# Side-chain substitutions in a minibinder against a PemK/MazF family toxin

The site on this Bacillaceae type II toxin-antitoxin PemK/MazF family toxin posed a mixed chemical problem: a binder had to cover nonpolar side chains on helices and loops while accommodating the many lysines among them. All structures and binding outcomes here were computed, not measured.

Target: MSNIDDNFKNLPLKINEFNKLKFKDKSIYIHNLKKWLISSVERNLKIKKNNKLEKVNRIRQNVYCIDYGVNIGSEFNYFHFGVVIKEFDYTAIIVPLSTEKENDADWKSASNLIVPIGVIDDMPKDKKPVYAMINQIKTVSKQRLTDYYVKEEKKYYPMTLSPKQMQTILDVITMSIGQQKVREKKKPVETV

Starting 64-residue binder: SRIMILDLEMSFESADMLSQEETDQLARQFAGIFARLLSGEPNLTIIIRVIDEDGEILAEETTN

Predicted starting complex, target first:
């Protein structure tokens, strides 16, 4: 009972707290745990195939489905769309995209970082205007990122933000996060 | 009695990496994990199905 017990040490719920949940809440937790576990199995299969961690191409300015897994508190969980703003060999910095700004618990206090960018033109279905949720910028493993899968068509779709959409996001990062004033330390009181 | 179906969705690529025996073992391992986690729930039947991207059932394990 090694891997499952270790995973429970890292989950937000201990086993005795899980046991106290009502069945509806247990069921939700189990379905999410199942998704996380099967994703881990698939990642491990790819590693065994290549004898090492596979480099995965994820393209800056492209939009992916992000598998957040199960996280703590008001952090995002499960699947969200997101755009890659910077890529490295094994990780990428992403900004989540959402049709509803209220999907983030901090949507009021983070209002200057939750920015409408319009519709993603190459979204294959359900085109709706989205917000870039810049307050939720995060570095993730590229293995969490997949193209959007449309089940009815059994097809993965690459999606790319327009240059204007991408520039809007980069501008807000620069102006609203990167160009903030730095607090000064108070000088010690001088004795005469 | 209550039934919980847990579909383990695998990509075609991942499914091709596993033998049928390994796929069956995956279903049994998941069934064991979830049966233990839900052992306190009365009259619960758990059905683990390993499925591919087409929804074809590659392996199935029932525990209660």
């Amino acid at each position: 009972m090694s891997n499952i017990d270790d995973n429970f040490k890292n989950l937000p719920l201990k086993i005795n707290e899980f046991n106290k949940l009502k069945f509806k809440d247990k069921s939700i937790y189990i379905h999410n745990l199942k998704k996380w576990l099967i994703s881990s199995v698939e990642r491990n299969l790819k590693i065994k195939k290549n004898n090492k961690l596979e480099k995965v191409n994820r393209i800056r300015q492209n939009v992916y489905c992000i598998d957040y897994g199960v996280n703590i508190g008001s952090e995002f969980n499960y699947f969200h769309f997101g755009v890659v703003i910077k890529e490295f060999d094994y990780t990428a910095i992403i900004v989540p995209l959402s049709t509803e700004k209220e999907n983030d618990a901090d949507w009021k206090s983070a209002s200057n970082l939750i920015v409408p960018i319009g519709v993603i033109d190459d979204m294959p279905k359900d085109k709706k205007p989205v917000y870039a949720m810049i307050n939720q910028i995060k570095t993730v493993s590229k293995q969490r990122l997949t193209d959007y899968y449309v089940k009815e068509e059994k097809k993965y779709y690459p999606m790319t933000l327009s240059p204007k959409q991408m520039q809007t996001i980069l501008d807000v990062i620069t102006m609203s996060i990167g160009q903030q004033k730095v607090r000064e330390k108070k000088k010690p009181v001088e004795t005469v | 009695s209550r039934i919980m179906i847990l579909d383990l969705e695998m990509s075609f690529e991942s499914a091709d990496m596993l033998s049928q025996e390994e796929t069956d073992q995956l279903a049994r391992q998941f069934a064991g994990i979830f049966a233990r986690l839900l052992s306190g729930e009365p009259n619960l039947t758990i059905i683990i199905r390993v499925i591919d991207e087409d929804g074809e059932i590659l392996a199935e394990e029932t525990t209660n």

Each variant was compared with the parent sequence, the best design up to that point. Substitutions always refer to the binder.

## M4H, L8V and E53R

When introduced together, these substitutions sharply impaired predicted binding. Strand residues M4 and L8 had rested on target F23/S27 and K34/I38, respectively, while E53 only grazed target Y149 and Y156. The variant could not be placed reliably, possibly because it offered less nonpolar surface.

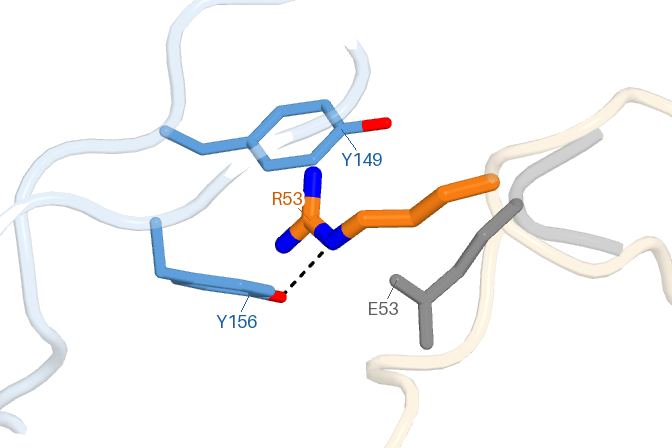
E53R near target Y149 and Y156, with the old side chain gray, the new one orange and target residues blue. Dashes in these pictures mark polar contacts in a single prediction; the discussion ignores those that don't recur across predictions.

## L37E

According to the model, L37E likely diminished binding severely. L37, on the second helix, had packed against target F8 and I30, and no dependable complex emerged with glutamate. This lone substitution suggested that the nonpolar patch could not accommodate a charge.

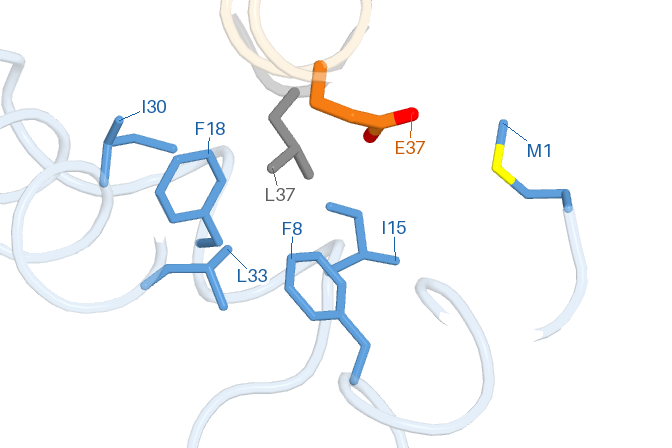
L37E overlaid on the parent pose, near target F8, F18 and I30.

## M4R, Q25R and E56R

In this binder, the three arginines greatly reduced predicted binding and left the pose uncertain. Only M4 had held steady contacts, with target F23 and S27. Added positive charge may have suited the lysine-rich target poorly, though no substitution was isolated.

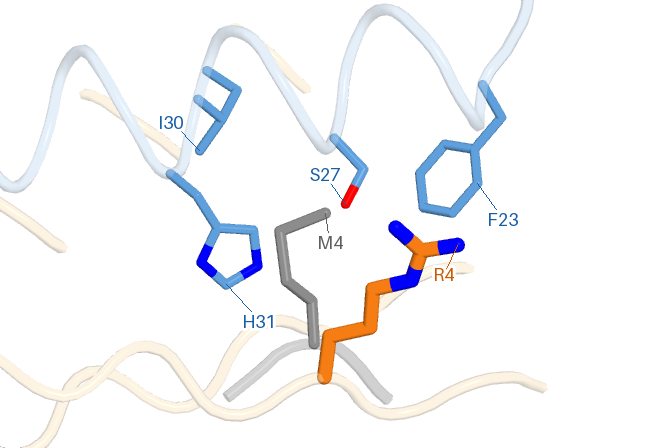
M4R overlaid on the parent pose, near target F23 and S27.

## F12D, Q25R and Q29R

The computed verdict was improved binding. None of these helical positions had made steady contact before. D12 now formed a salt bridge with target K154 and R29 another with target D5, while R25 brushed target M1 and D5. Elsewhere, binder E9 paired with target K151 and F30 reached target F8, while L37 and L38 left target I30.

Local charge complementarity plausibly explained the gain, although credit could not be divided. Q25R had also appeared in the preceding variant, so it was not disqualifying by itself. All three were carried forward.

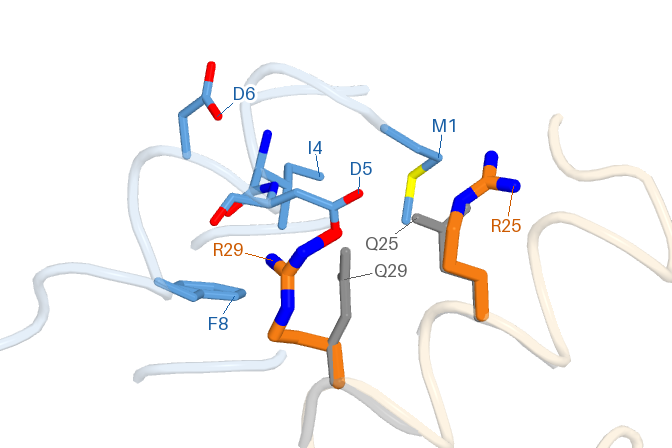
Q29R and Q25R near target M1 and D5, with the old binder overlaid on the new pose.

## L8W, L18N and R29F

With these substitutions, predicted binding fell steeply and no credible pose remained. L8 had fitted against target K34 and I38, loop residue L18 against target M1 and L45, and R29 against target D5. Crowding by tryptophan, lost nonpolar contact or the missing salt bridge could each have contributed.

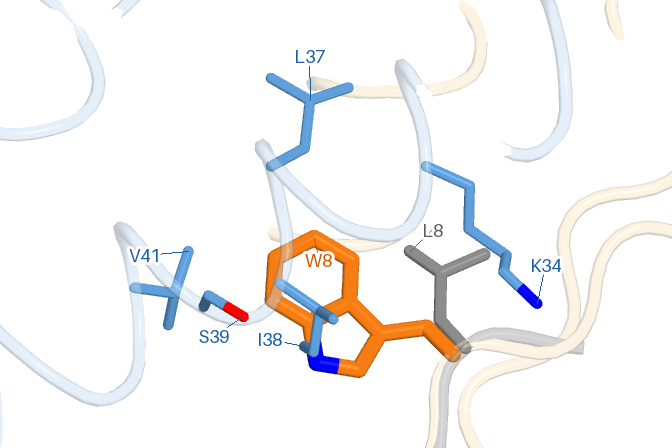
L8W overlaid on the parent pose, near target K34 and I38.

## L26I, F34Q and E41K

This combination gave a probable large impairment, with no settled binding mode. L26 had touched target V41, and F34 had lain across target I30, L33, K34 and L37. Glutamine made that central contact polar, while E41K replaced the salt-bridge partner of target K26 with a like charge.

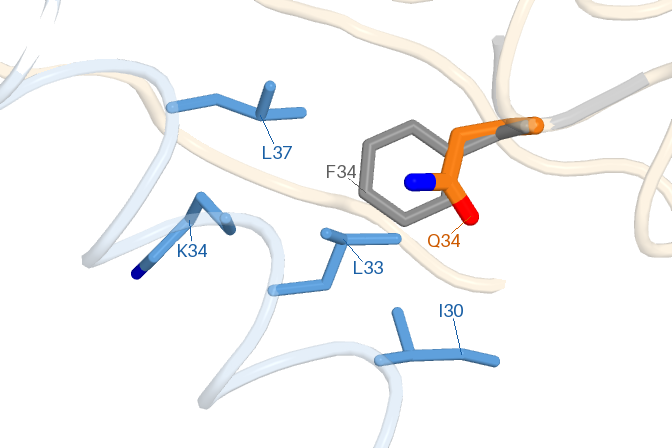
F34Q overlaid on the parent pose, near target I30, L33, K34 and L37.

## D7W, F30H and F34Y

Once introduced, these substitutions strongly impaired modelled binding. D7 had made a backbone hydrogen bond to target K34, and F30 had covered target F8, L37, I38 and V41 alongside F34. The complex became indeterminate, perhaps because histidine and tyrosine brought polar groups into a nonpolar area.

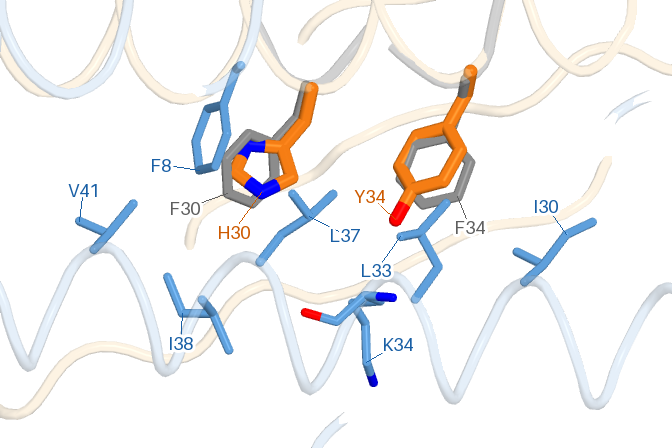
F34Y and F30H overlaid on the parent pose, near target F8, L33, L37 and V41.

## S11P, R29V and R36L

The model indicated that this set likely weakened binding greatly. S11 had hydrogen-bonded to target E42 through backbone and side chain, R29 had paired with target D5, and R36 had bonded to the backbone of target L11. The replacements cannot donate those hydrogen bonds, which may explain why no reliable pose appeared.

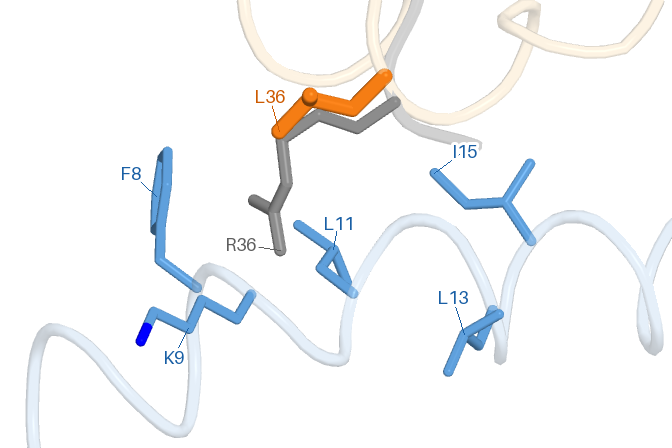
R36L near target L11 and L13.

## M4T, L37W and L38M

Here the substitutions markedly reduced predicted binding, leaving the binder's placement unresolved. M4 had contacted target S27 and I30, both leucines target F18, and L37 also target Y29. Tryptophan may have been too bulky; together with L37E, this hinted that position 37 preferred a moderately sized nonpolar group.

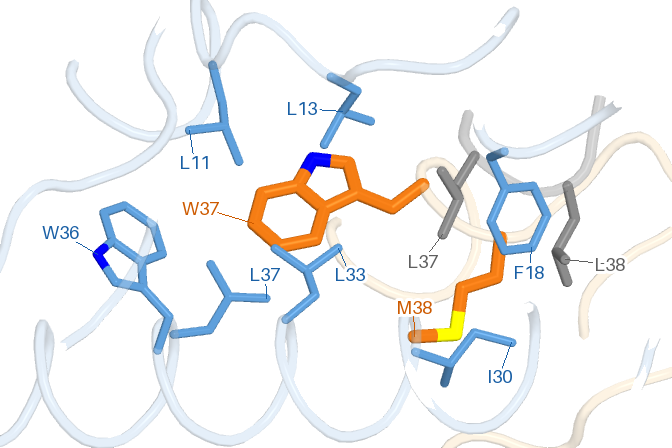
L37W and L38M overlaid on the parent pose, near target F18 and L33.

## M4F, L18Q and R29E

The predicted verdict was much weaker binding, without a trustworthy complex. R29E put an acid where arginine had bridged to target D5. L18Q made the contact with target M1 and L45 polar, and M4F set a rigid ring near target S27 and I30.

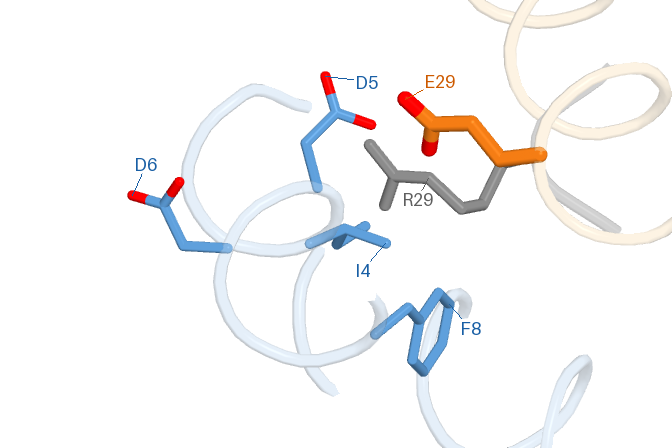
R29E overlaid on the parent pose, near target D5.

## M4Y, E9D and R36Q

Making these substitutions sent expected binding far down, and the pose was undefined. Shorter side chains may have left position 9 unable to reach target K151, or position 36 the backbone of target L11. M4 was again replaced, but never alone, so its importance remained uncertain.

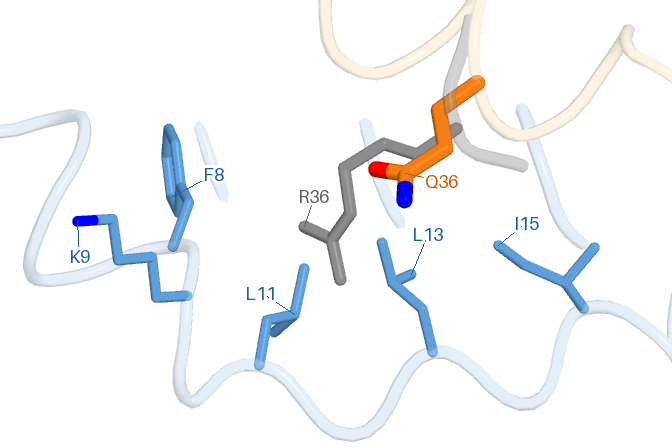
R36Q near target L11 and L13.

## E13Q, R29K and F30W

The result was a probable severe impairment, with no convincing arrangement. E13Q removed the charge paired with target K49, and F30W enlarged a ring lying against target F8, L37, I38 and V41. R29K kept the charge facing target D5, so retaining that charge did not rescue the combination.

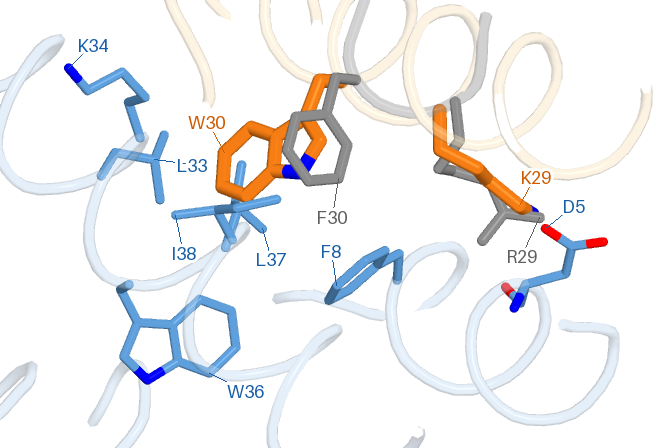
F30W and R29K overlaid on the parent pose, near target D5, F8 and L37.

## L6Y, E9K and L18I

When added to the parent sequence, these substitutions heavily impaired predicted binding. L6 had nestled against target I30, H31 and K34, and L18 against target M1 and L45. No firm pose emerged; altered packing was one possible cause, and repulsion between the new K9 and target K151 another.

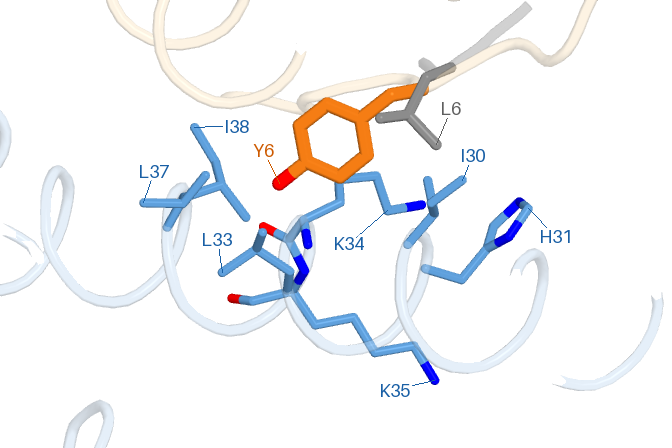
L6Y overlaid on the parent pose, near target I30, H31 and K34.

## A31L

By the model's account, A31L likely enhanced binding. Neither residue at this second-helix position made steady target contact, and binder M4 and I46 lost contact with target I30. The contacts did not explain the gain, though better packing within the binder was conceivable. A31L was retained.

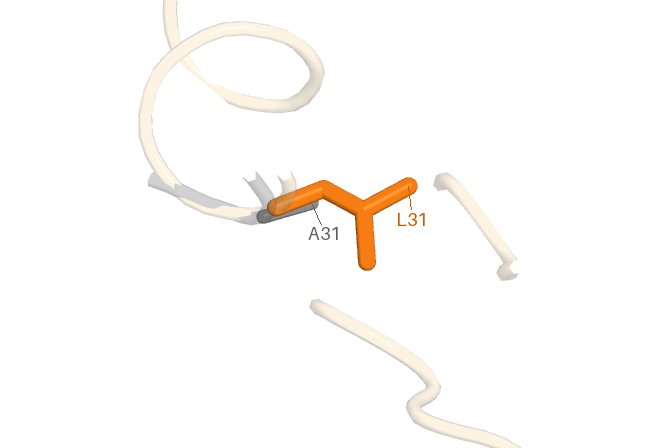
A31L, with no target residue close enough to be drawn.

## G40A, E56R and T63V

In this binder, these loop substitutions substantially reduced predicted binding. None of the positions held steady target contact before or after, but the pose shifted. Direct contacts offered no explanation.

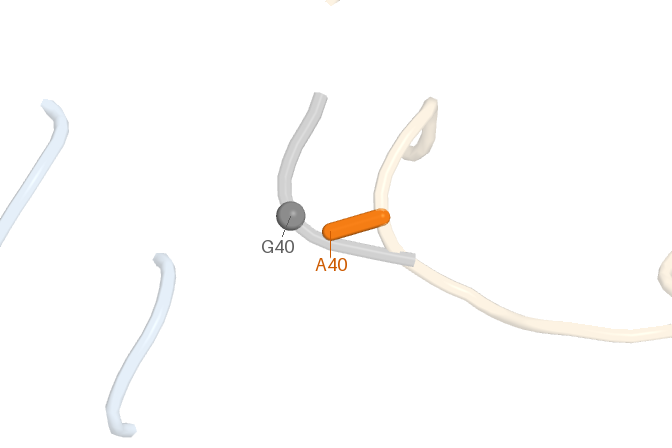
G40A, with no target residue close enough to be drawn.

## G40A, I48V and V50I

The modelled verdict was improved binding. A40 now grazed target N19, while strand positions 48 and 50 still made no steady contact. Binder E22 gained target I4 and L26 gained target F8, whereas F30 lost target I38, suggesting a subtle repacking.

Because G40A was shared with the preceding variant, that loss more likely involved E56R or T63V. All three present substitutions were kept.

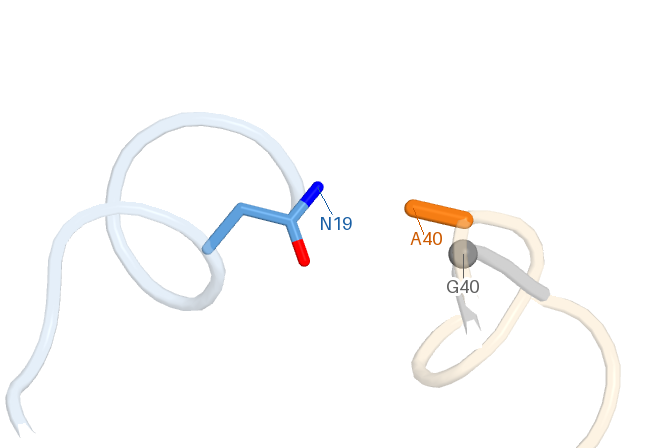
G40A beside target N19.

## Final design

The best design overall carried F12D, Q25R, Q29R, A31L, G40A, I48V and V50I. It was predicted to bind far better than the starting binder, with a confidently modelled interface.

Final sequence: SRIMILDLEMSDESADMLSQEETDRLARRFLGIFARLLSAEPNLTIIVRIIDEDGEILAEETTN

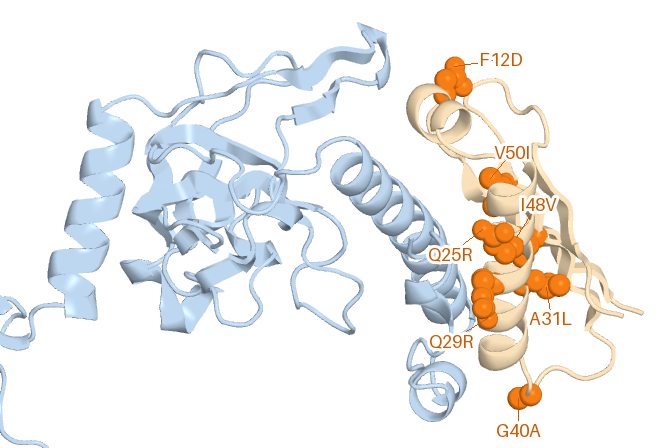
The final complex, with the target pale blue, the binder pale orange and substituted side chains as orange spheres.

## What the predictions favored

The predictions favored a nonpolar centre. Binder L26, F30, I33, F34, L37 and L38 covered target F8, L11, L13, F18, Y29, L33, L37 and V41. Binder L6 and L8 lay against target K34, and M17 and L18 against target L45.

Around this centre, they favored locally matched charges: binder acids at 9, 12 and 13 facing target K151, K154 and K49, and arginines at 25 and 29 facing target D5. Binder S11 and R36 supplied hydrogen bonds to target E42 and the backbone of target L11.

The clearest feature to avoid was an acid at binder position 37. Polar or bulkier groups in the centre, reversed charges and lost hydrogen-bond donors also accompanied large predicted losses, but only in combined variants, so their individual costs remained unknown.